Interviewer: What surface does this nanobody cover?

Designer: An acidic stretch of strands, helices and loops, dotted with aromatic side chains, on a DUF4176 domain-containing protein from Bacillota. Every structure and binding outcome here is computed, not measured.

Interviewer: The target is: MIPLEMPSLLPLGSVVTLKEGSKRIMIIGRLQRDKQTGEWFDYAAVLWPEGLIRSDRVFLFNQEDIRLIHFIGLQDRYEFEFRSVLEEKWKELEQEDKQ

The starting binder is: EVQLVESGGGVVQPGGSLRLSCAASGFSIRYYQIYWYRQAAGIERELIASINRFGGTKYVDSVKGRFTISRDNSENTMYLQMNSLRAEDTGLYYCARRRGGVPLSPSTNILDLLYWGQGTLVTVSS

Predicted starting complex, target first:
């Protein structure tokens, strides 16, 4: 069986550069929704090393937008357990939108 | 390089049907929300339909029940089936995808945040 696909997401704290950018950004959220447009993204990130200078300086993007991974964030037991929560949320979104 | 290429436009009589295609390259459509916009002469582009990465669809009232958006992930192509066409459906039809990594602000115009195709012309006339 080829089941529903859940992207293999980088952990929080990972630092990447995007295909359409030159600056490093640090992932602070996963499976994020743009509240203004309703669109879902794999990631939300802030500039590295500046962090949140303003609360509206959040970058939204997907796995395919990444050009280079500079650092992979902490992966411990708690992070692995939380991936199950993300997977369940993903399944809920797929069921909800099929209605 | 992200590219979107629309096709399938043409001239039809009122009540007719057309199926538009949006061939994507440089990205996998399965992960993105894809939009269909149309533009009549002298008017700004208007959103008419969208399909999100989970398969959910939305339509503006003027096309509900007549237009169906869909996608084929294996062919990396989106479709817009247009039935019961009317004269007011005449215009250029564009598919679009959101650019990744552009910071949002409340004043940002969404139209400036999209990748666009070249458009395909649909003319509905008797």
């Amino acid at each position: 069986m080829i089941p529903l696909e859940m992207p293999s997401l980088l952990p929080l704290g990972s630092v990447v550069t995007l295909k359409e950018g030159s600056k490093r950004i640090m992932i602070i959220g996963r499976l994020q929704r743009d509240k203004q447009t309703g669109e879902w993204f794999d990631y939300a990130a802030v500039l590295w090393p500046e962090g949140l200078i303003r609360s509206d300086r959040v970058f939204l993007f997907n796995q395919e937008d990444i050009r280079l991974i500079h650092f992979i964030g902490l992966q411990d037991r708690y992070e692995f357990e939380f991936r199950s929560v993300l997977e369940e949320k993903w399944k809920e979104l797929e069921q909800e939108d099929k209605q | 390089e992200v590219q979107l290429v629309e096709s399938g436009g043409g001239v039809v009589q009122p009540g007719g049907s057309l199926r538009l295609s949006c061939a994507a390259s440089g990205f996998s459509i399965r992960y993105y929300q894809i939009y269909w916009y149309r533009q009549a002469a002298g008017i700004e582009r208007e959103l008419i339909a969208s399909i999100n990465r989970f398969g959910g669809t939305k339509y503006v009232d003027s096309v509900k029940g007549r237009f169906t958006i869909s996608r084929d992930n294996s062919e990396n192509t989106m479709y817009l089936q247009m039935n019961s066409l009317r004269a007011e459906d005449t215009g250029l039809y564009y598919c679009a995808r959101r650019r990744g990594g552009v910071p949002l602000s409340p004043s940002t115009n969404i139209l400036d945040l999209l990748y666009w195709g070249q458009g395909t012309l649909v003319t509905v006339s008797s």

Designer: Numbering runs sequentially along each chain, and mutations are always in the binder.

Interviewer: Do serine 28 to threonine, arginine 99 to proline and isoleucine 110 to proline push affinity up or down?

Designer: Neither, by prediction. Thr28 preserves the hydrogen bonds to target Glu64, while Pro99 gives up a salt bridge to target Glu20. Only improvements carry forward, so the parent sequence stands.

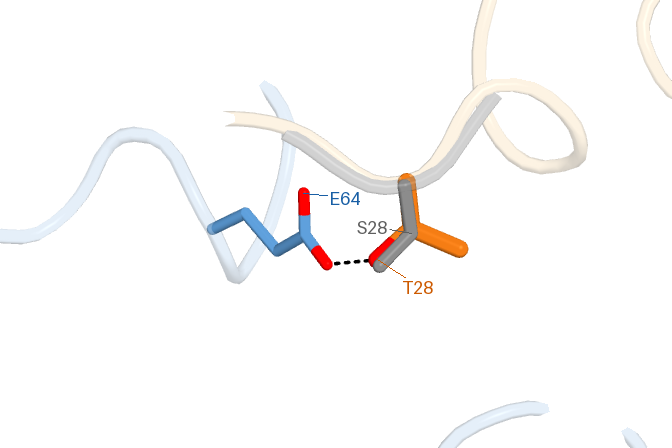
Serine 28 to threonine beside target Glu64, with the old side chain gray, the new orange and target residues blue. Only one of the repeated predictions is pictured each time, with dashes for its possible hydrogen bonds; a bond that most other predictions lack is treated as absent in the text.

Interviewer: Say whether serine 28 to threonine with glycine 100 to alanine raises binding.

Designer: It does in the prediction, making this the parent sequence. In CDR3, Gly100 only grazes the target, whereas Ala100 rests against target Asp65 and makes a backbone hydrogen bond to target Glu20. Thr28 keeps serine's contacts, though neither mutation is tested alone.

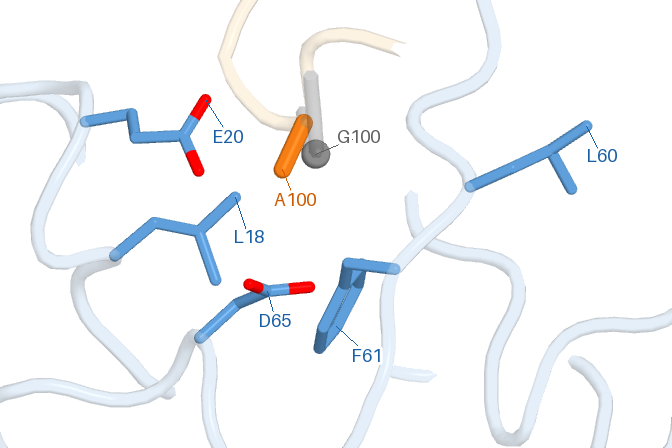
Glycine 100 to alanine near target Glu20 and Asp65.

Interviewer: Suppose tyrosine 115 to phenylalanine were present. Would the binder be poorer?

Designer: No, predicted binding is about as good. The ring still lies against target Glu20, so the lost hydrogen bond seems dispensable.

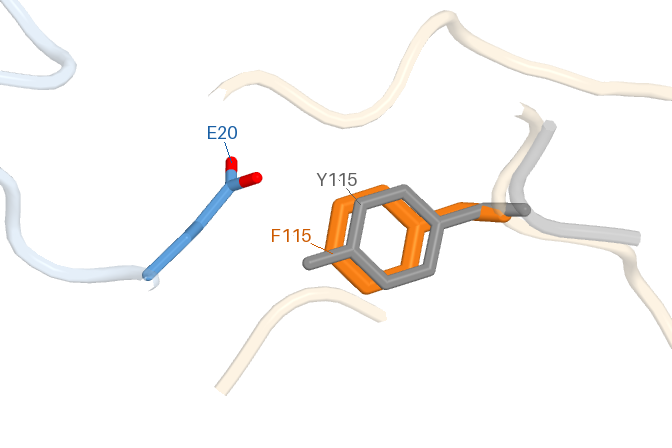
Tyrosine 115 to phenylalanine beside target Glu20.

Interviewer: With threonine 28 to asparagine, tyrosine 32 to glutamate and threonine 108 to valine, should we expect improvement?

Designer: No, expect a large decline. Both CDR1 positions lose hydrogen bonds to target Glu64, and Glu32 brings a negative charge beside target Asp65, probably repelling it.

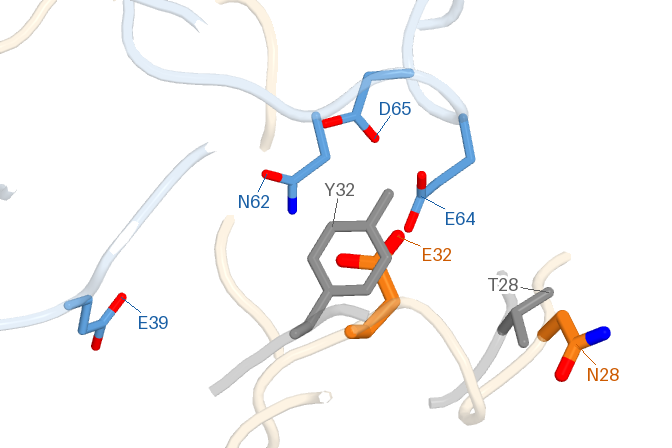
Tyrosine 32 to glutamate and threonine 28 to asparagine near target Glu64 and Asp65.

Interviewer: Which way do isoleucine 29 to phenylalanine, glycine 56 to lysine and proline 103 to serine push affinity?

Designer: Neither way, as modelled. Ser103 trades packing against target Arg57 and Phe59 for hydrogen bonds to target Val58. Lys56 touches target Asp97 but loses glycine's backbone bond.

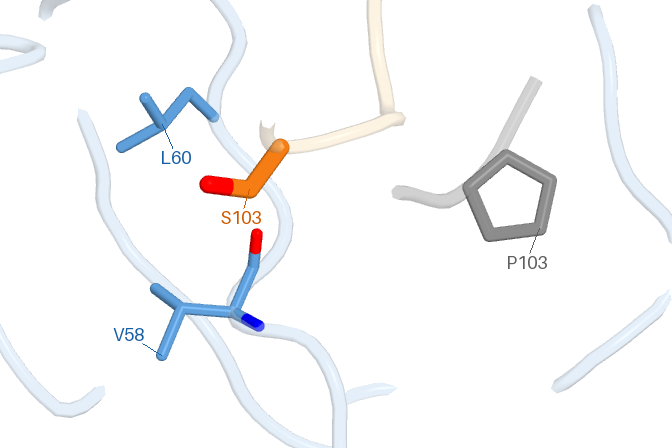
Proline 103 to serine near target Val58 and Leu60, with the old binder overlaid on the new pose.

Interviewer: Does leucine 104 to methionine raise binding?

Designer: It doesn't; predicted binding is flat. The side chain shifts from target Leu60 to target Asp34 and Gln36, while the backbone bond to target Val58 survives.

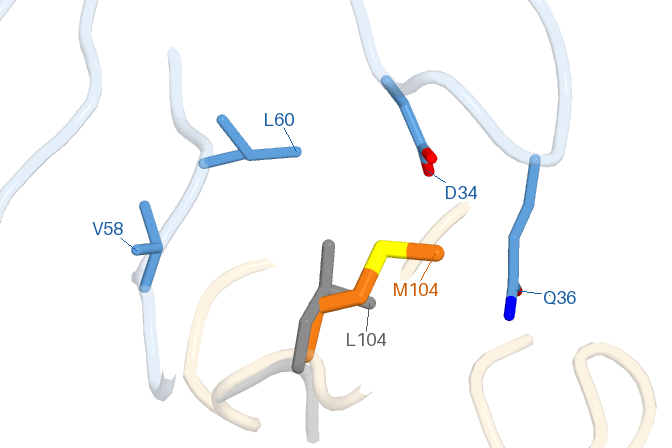
Leucine 104 to methionine among target Asp34, Gln36, Val58 and Leu60.

Interviewer: Would phenylalanine 54 to isoleucine with arginine 97 to histidine make a poorer binder?

Designer: Yes, a far poorer one by prediction. In the parent sequence, Phe54 nestles among target Trp40, Trp90 and Leu93, and Arg97 pairs with target Glu20. The mutant cannot be placed reliably, so its contacts offer no explanation.

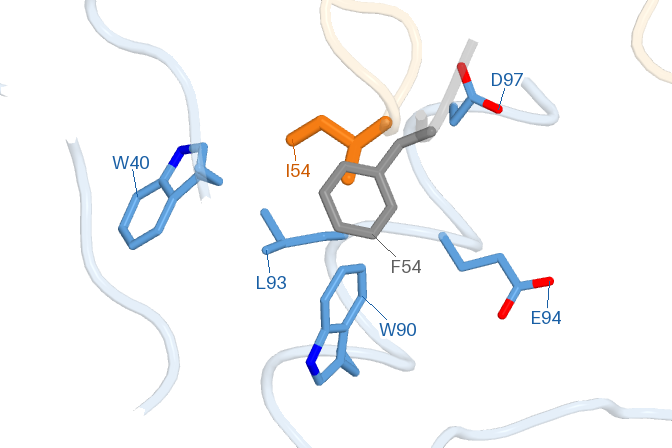
Phenylalanine 54 to isoleucine with target Trp40, Trp90 and Leu93.

Interviewer: If we introduce arginine 53 to asparagine and tyrosine 115 to asparagine, should the binder improve?

Designer: No, expect a decline. Arg53 reaches target Asp42 with a salt bridge and also contacts target Asn62 and Trp90. Short, neutral asparagine does none of this, and Asn115 only brushes target Glu20.

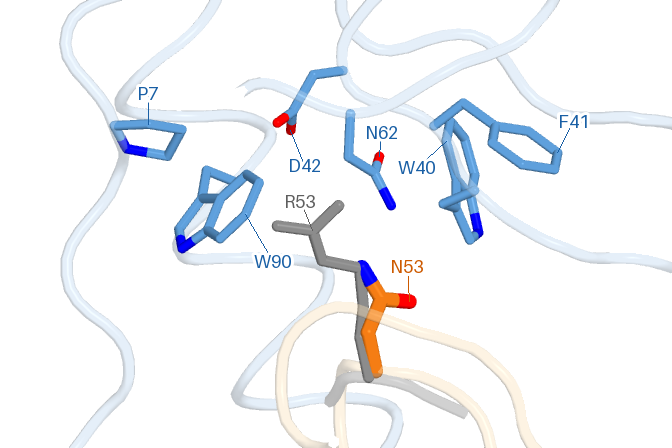
Arginine 53 to asparagine near target Asp42, Asn62 and Trp90.

Interviewer: Do tyrosine 32 to histidine and tyrosine 35 to phenylalanine move affinity up or down?

Designer: Far down, in the prediction. His32 hydrogen-bonds to target Asn62 and Glu64 but loses target Asp65. Phe35 lacks the hydroxyl that bonds to target Glu39. Either loss could matter.

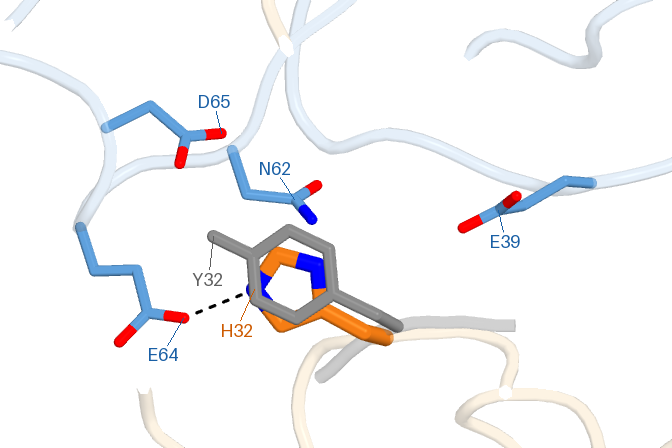
Tyrosine 32 to histidine near target Asn62, Glu64 and Asp65.

Interviewer: Say whether leucine 104 to aspartate with tyrosine 115 to methionine raises binding.

Designer: It doesn't; computed binding is flat. Met115 lets go of target Glu20, and Asp104 sits near like-charged target Asp34. Its backbone still bonds to target Val58, which may explain the tolerance.

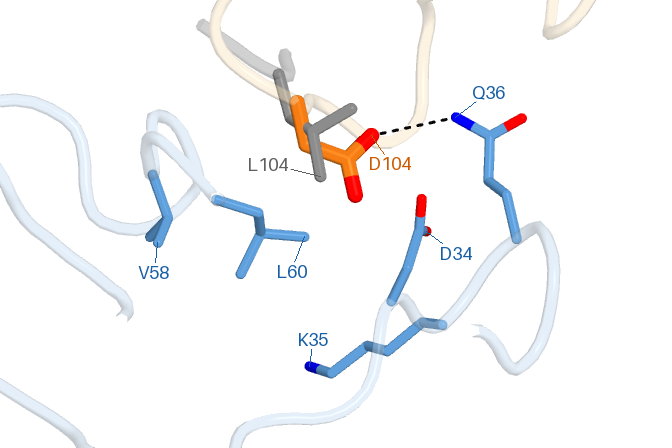
Leucine 104 to aspartate near target Asp34 and Val58.

Interviewer: Suppose we have tyrosine 31 to lysine and arginine 98 to serine. Is this mutant poorer?

Designer: No, it is predicted to be about as good. Lys31 retains the backbone bond to target Asn62. Ser98 loses a salt bridge to target Asp34, perhaps offset by a hydrogen bond to target Glu39.

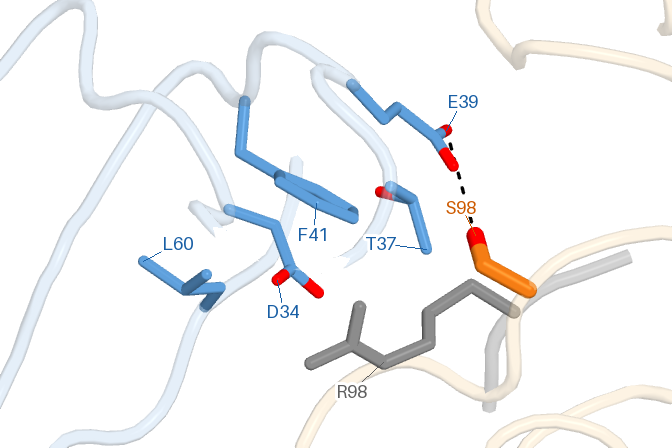
Arginine 98 to serine near target Asp34, Glu39 and Phe41.

Interviewer: Should we expect improvement from arginine 53 to lysine?

Designer: Yes, improvement is expected, and this becomes the parent sequence. Lysine keeps the salt bridge to target Asp42 and the contacts with target Asn62 and Trp90. Those unchanged partners don't explain the gain; possibly its smaller charged tip fits better.

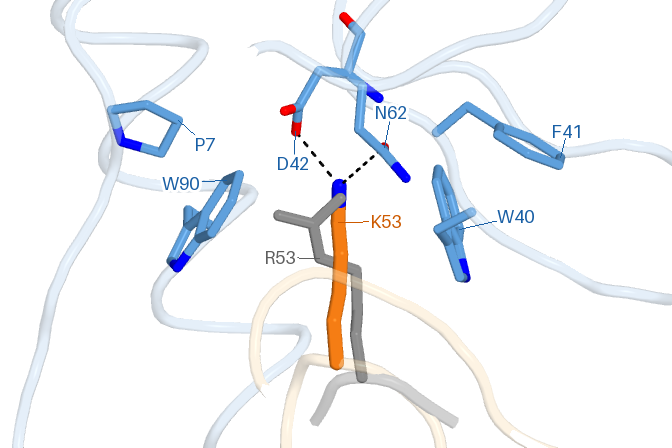
Arginine 53 to lysine near target Asp42, Asn62 and Trp90.

Interviewer: Your opinion on phenylalanine 54 to tyrosine, glycine 101 to asparagine and tyrosine 115 to threonine: up or down?

Designer: Predicted affinity falls sharply. Tyr54 keeps the ring's contacts, while Asn101 engages target Glu20 and binder positions 97, 100 and 115 lose their bonds to it. That rearrangement, or a hydroxyl in greasy surroundings, could be responsible.

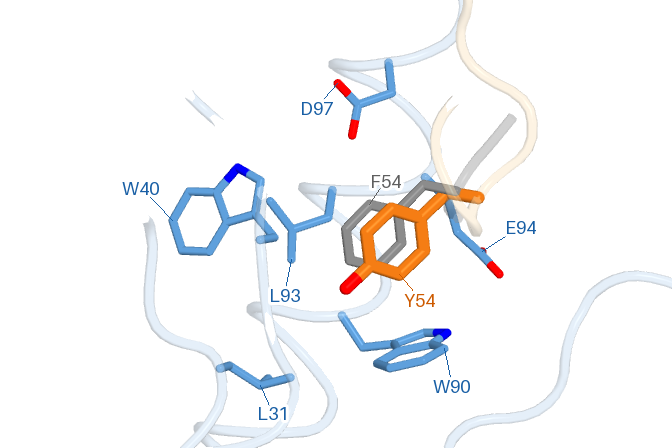
Phenylalanine 54 to tyrosine among target Trp40, Trp90 and Leu93.

Interviewer: Do arginine 30 to glycine, glycine 56 to lysine and threonine 57 to isoleucine raise binding?

Designer: They do, as modelled, giving a new parent sequence. Lys56 forms a salt bridge with target Glu96. Gly30 gives one up with target Glu5, but binder Tyr31 now bonds to that residue's backbone. Ile57 makes no lasting contact. The credit belongs to the combination.

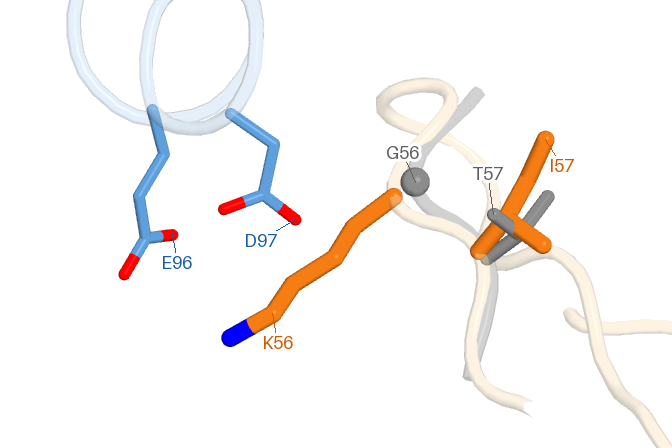
Glycine 56 to lysine and threonine 57 to isoleucine near target Glu96 and Asp97.

Interviewer: Would lysine 56 to glutamine make the binder poorer?

Designer: No, expect about the same binding. A hydrogen bond to the backbone of target Leu93 replaces the salt bridge, suggesting that charge is optional here.

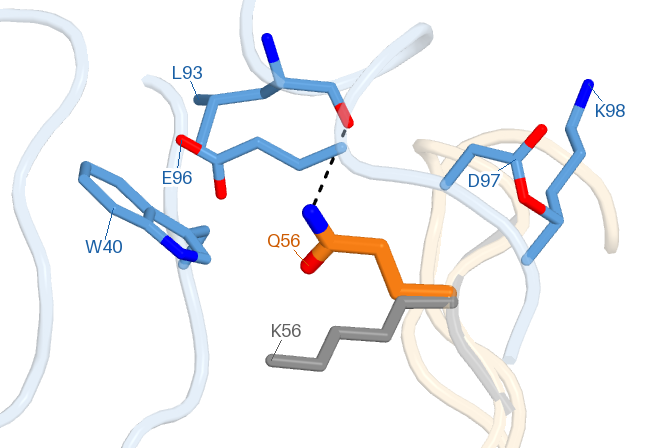
Lysine 56 to glutamine near target Leu93, Glu96 and Asp97.

Interviewer: If we introduce lysine 53 to arginine, should the binder improve?

Designer: No, expect a decline. Arginine keeps lysine's partners and adds target Trp40, but CDR3 loses bonds to target Glu20 and Glu39. The bulkier tip may shift how the binder sits.

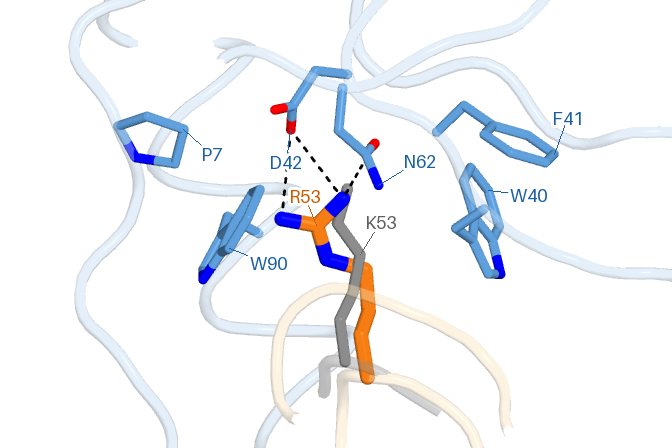
Lysine 53 to arginine near target Trp40, Asp42 and Trp90.

Interviewer: Does proline 103 to tryptophan push affinity up or down?

Designer: Neither, the prediction suggests. Tryptophan still lies against target Arg57 and Phe59 and also reaches target Leu47, with no evident benefit.

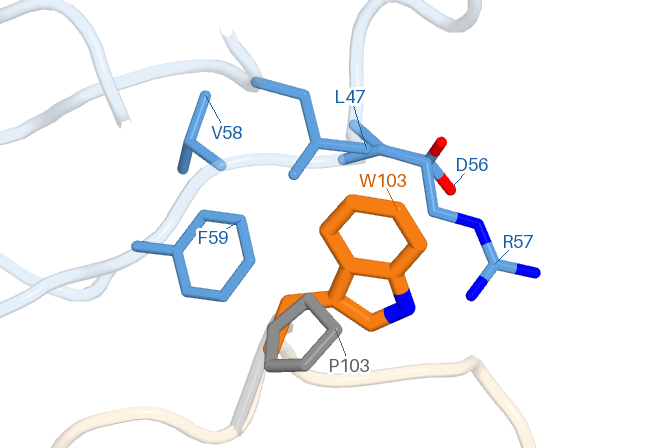
Proline 103 to tryptophan near target Leu47, Arg57 and Phe59.

Interviewer: Say whether phenylalanine 54 to asparagine with leucine 104 to phenylalanine raises binding.

Designer: It doesn't; it greatly lowers predicted binding. Polar Asn54 leaves target Trp40, Trp90 and Leu93 for target Asp97, while Phe104 keeps its backbone bond and adds packing. Lost hydrophobic burial is a plausible cause, though the mutations aren't separated.

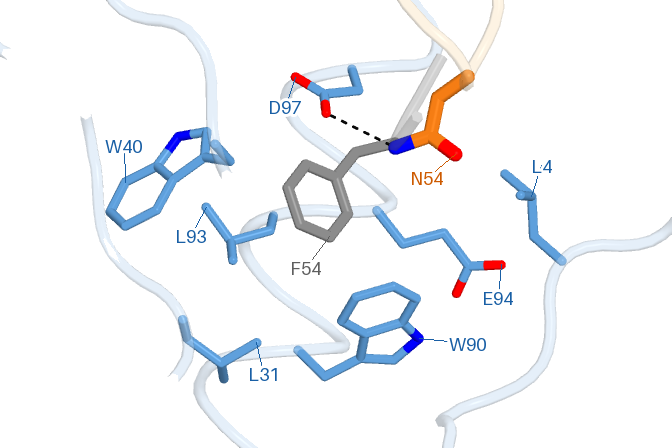
Phenylalanine 54 to asparagine near target Trp40, Trp90 and Asp97.

Interviewer: Suppose tyrosine 35 to asparagine were present. Would the binder be poorer?

Designer: No, about as good by prediction. Its hydrogen bond and packing with target Glu39 both disappear, so they seem expendable.

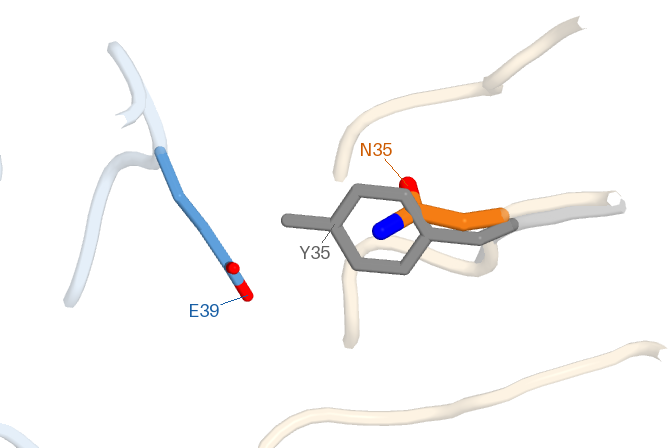
Tyrosine 35 to asparagine beside target Glu39.

Interviewer: Which design comes out best?

Designer: The one combining serine 28 to threonine, arginine 30 to glycine, arginine 53 to lysine, glycine 56 to lysine, threonine 57 to isoleucine and glycine 100 to alanine. It is predicted to bind far better than the start, with a confidently modelled interface.

Its sequence is: EVQLVESGGGVVQPGGSLRLSCAASGFTIGYYQIYWYRQAAGIERELIASINKFGKIKYVDSVKGRFTISRDNSENTMYLQMNSLRAEDTGLYYCARRRAGVPLSPSTNILDLLYWGQGTLVTVSS

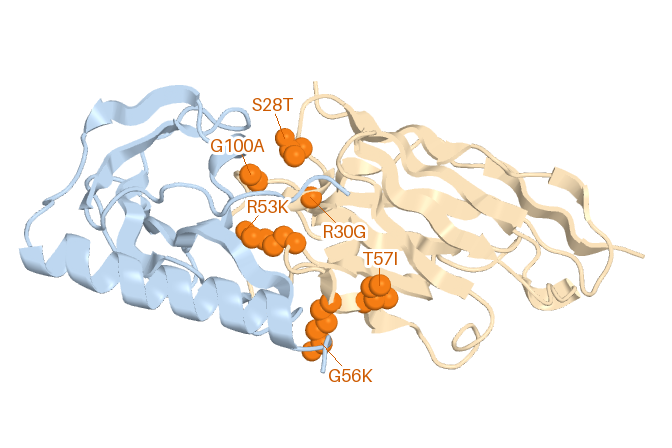
The final complex, with the target pale blue, the binder pale orange and side chains that differ from the start as orange spheres.

Interviewer: So what does this target want from a binder?

Designer: The predictions favor positive charges and hydrogen-bond donors facing its acids, plus a hydrophobic anchor. In CDR2, that means Lys53 against target Asp42, the clearest single preference, and Phe54 against target Trp40 and Trp90. In CDR1, Thr28 and Tyr32 offer hydroxyls to target Glu64 and Asp65. In CDR3, Arg97 and small Ala100 engage target Glu20 and Asp65.

Binder positions 35, 56, 103, 104 and 115 tolerate some variety. The predictions favor avoiding an acid or histidine at 32, a short neutral residue at 53, and replacements for Phe54, although each of those warnings comes from mutants carrying several changes.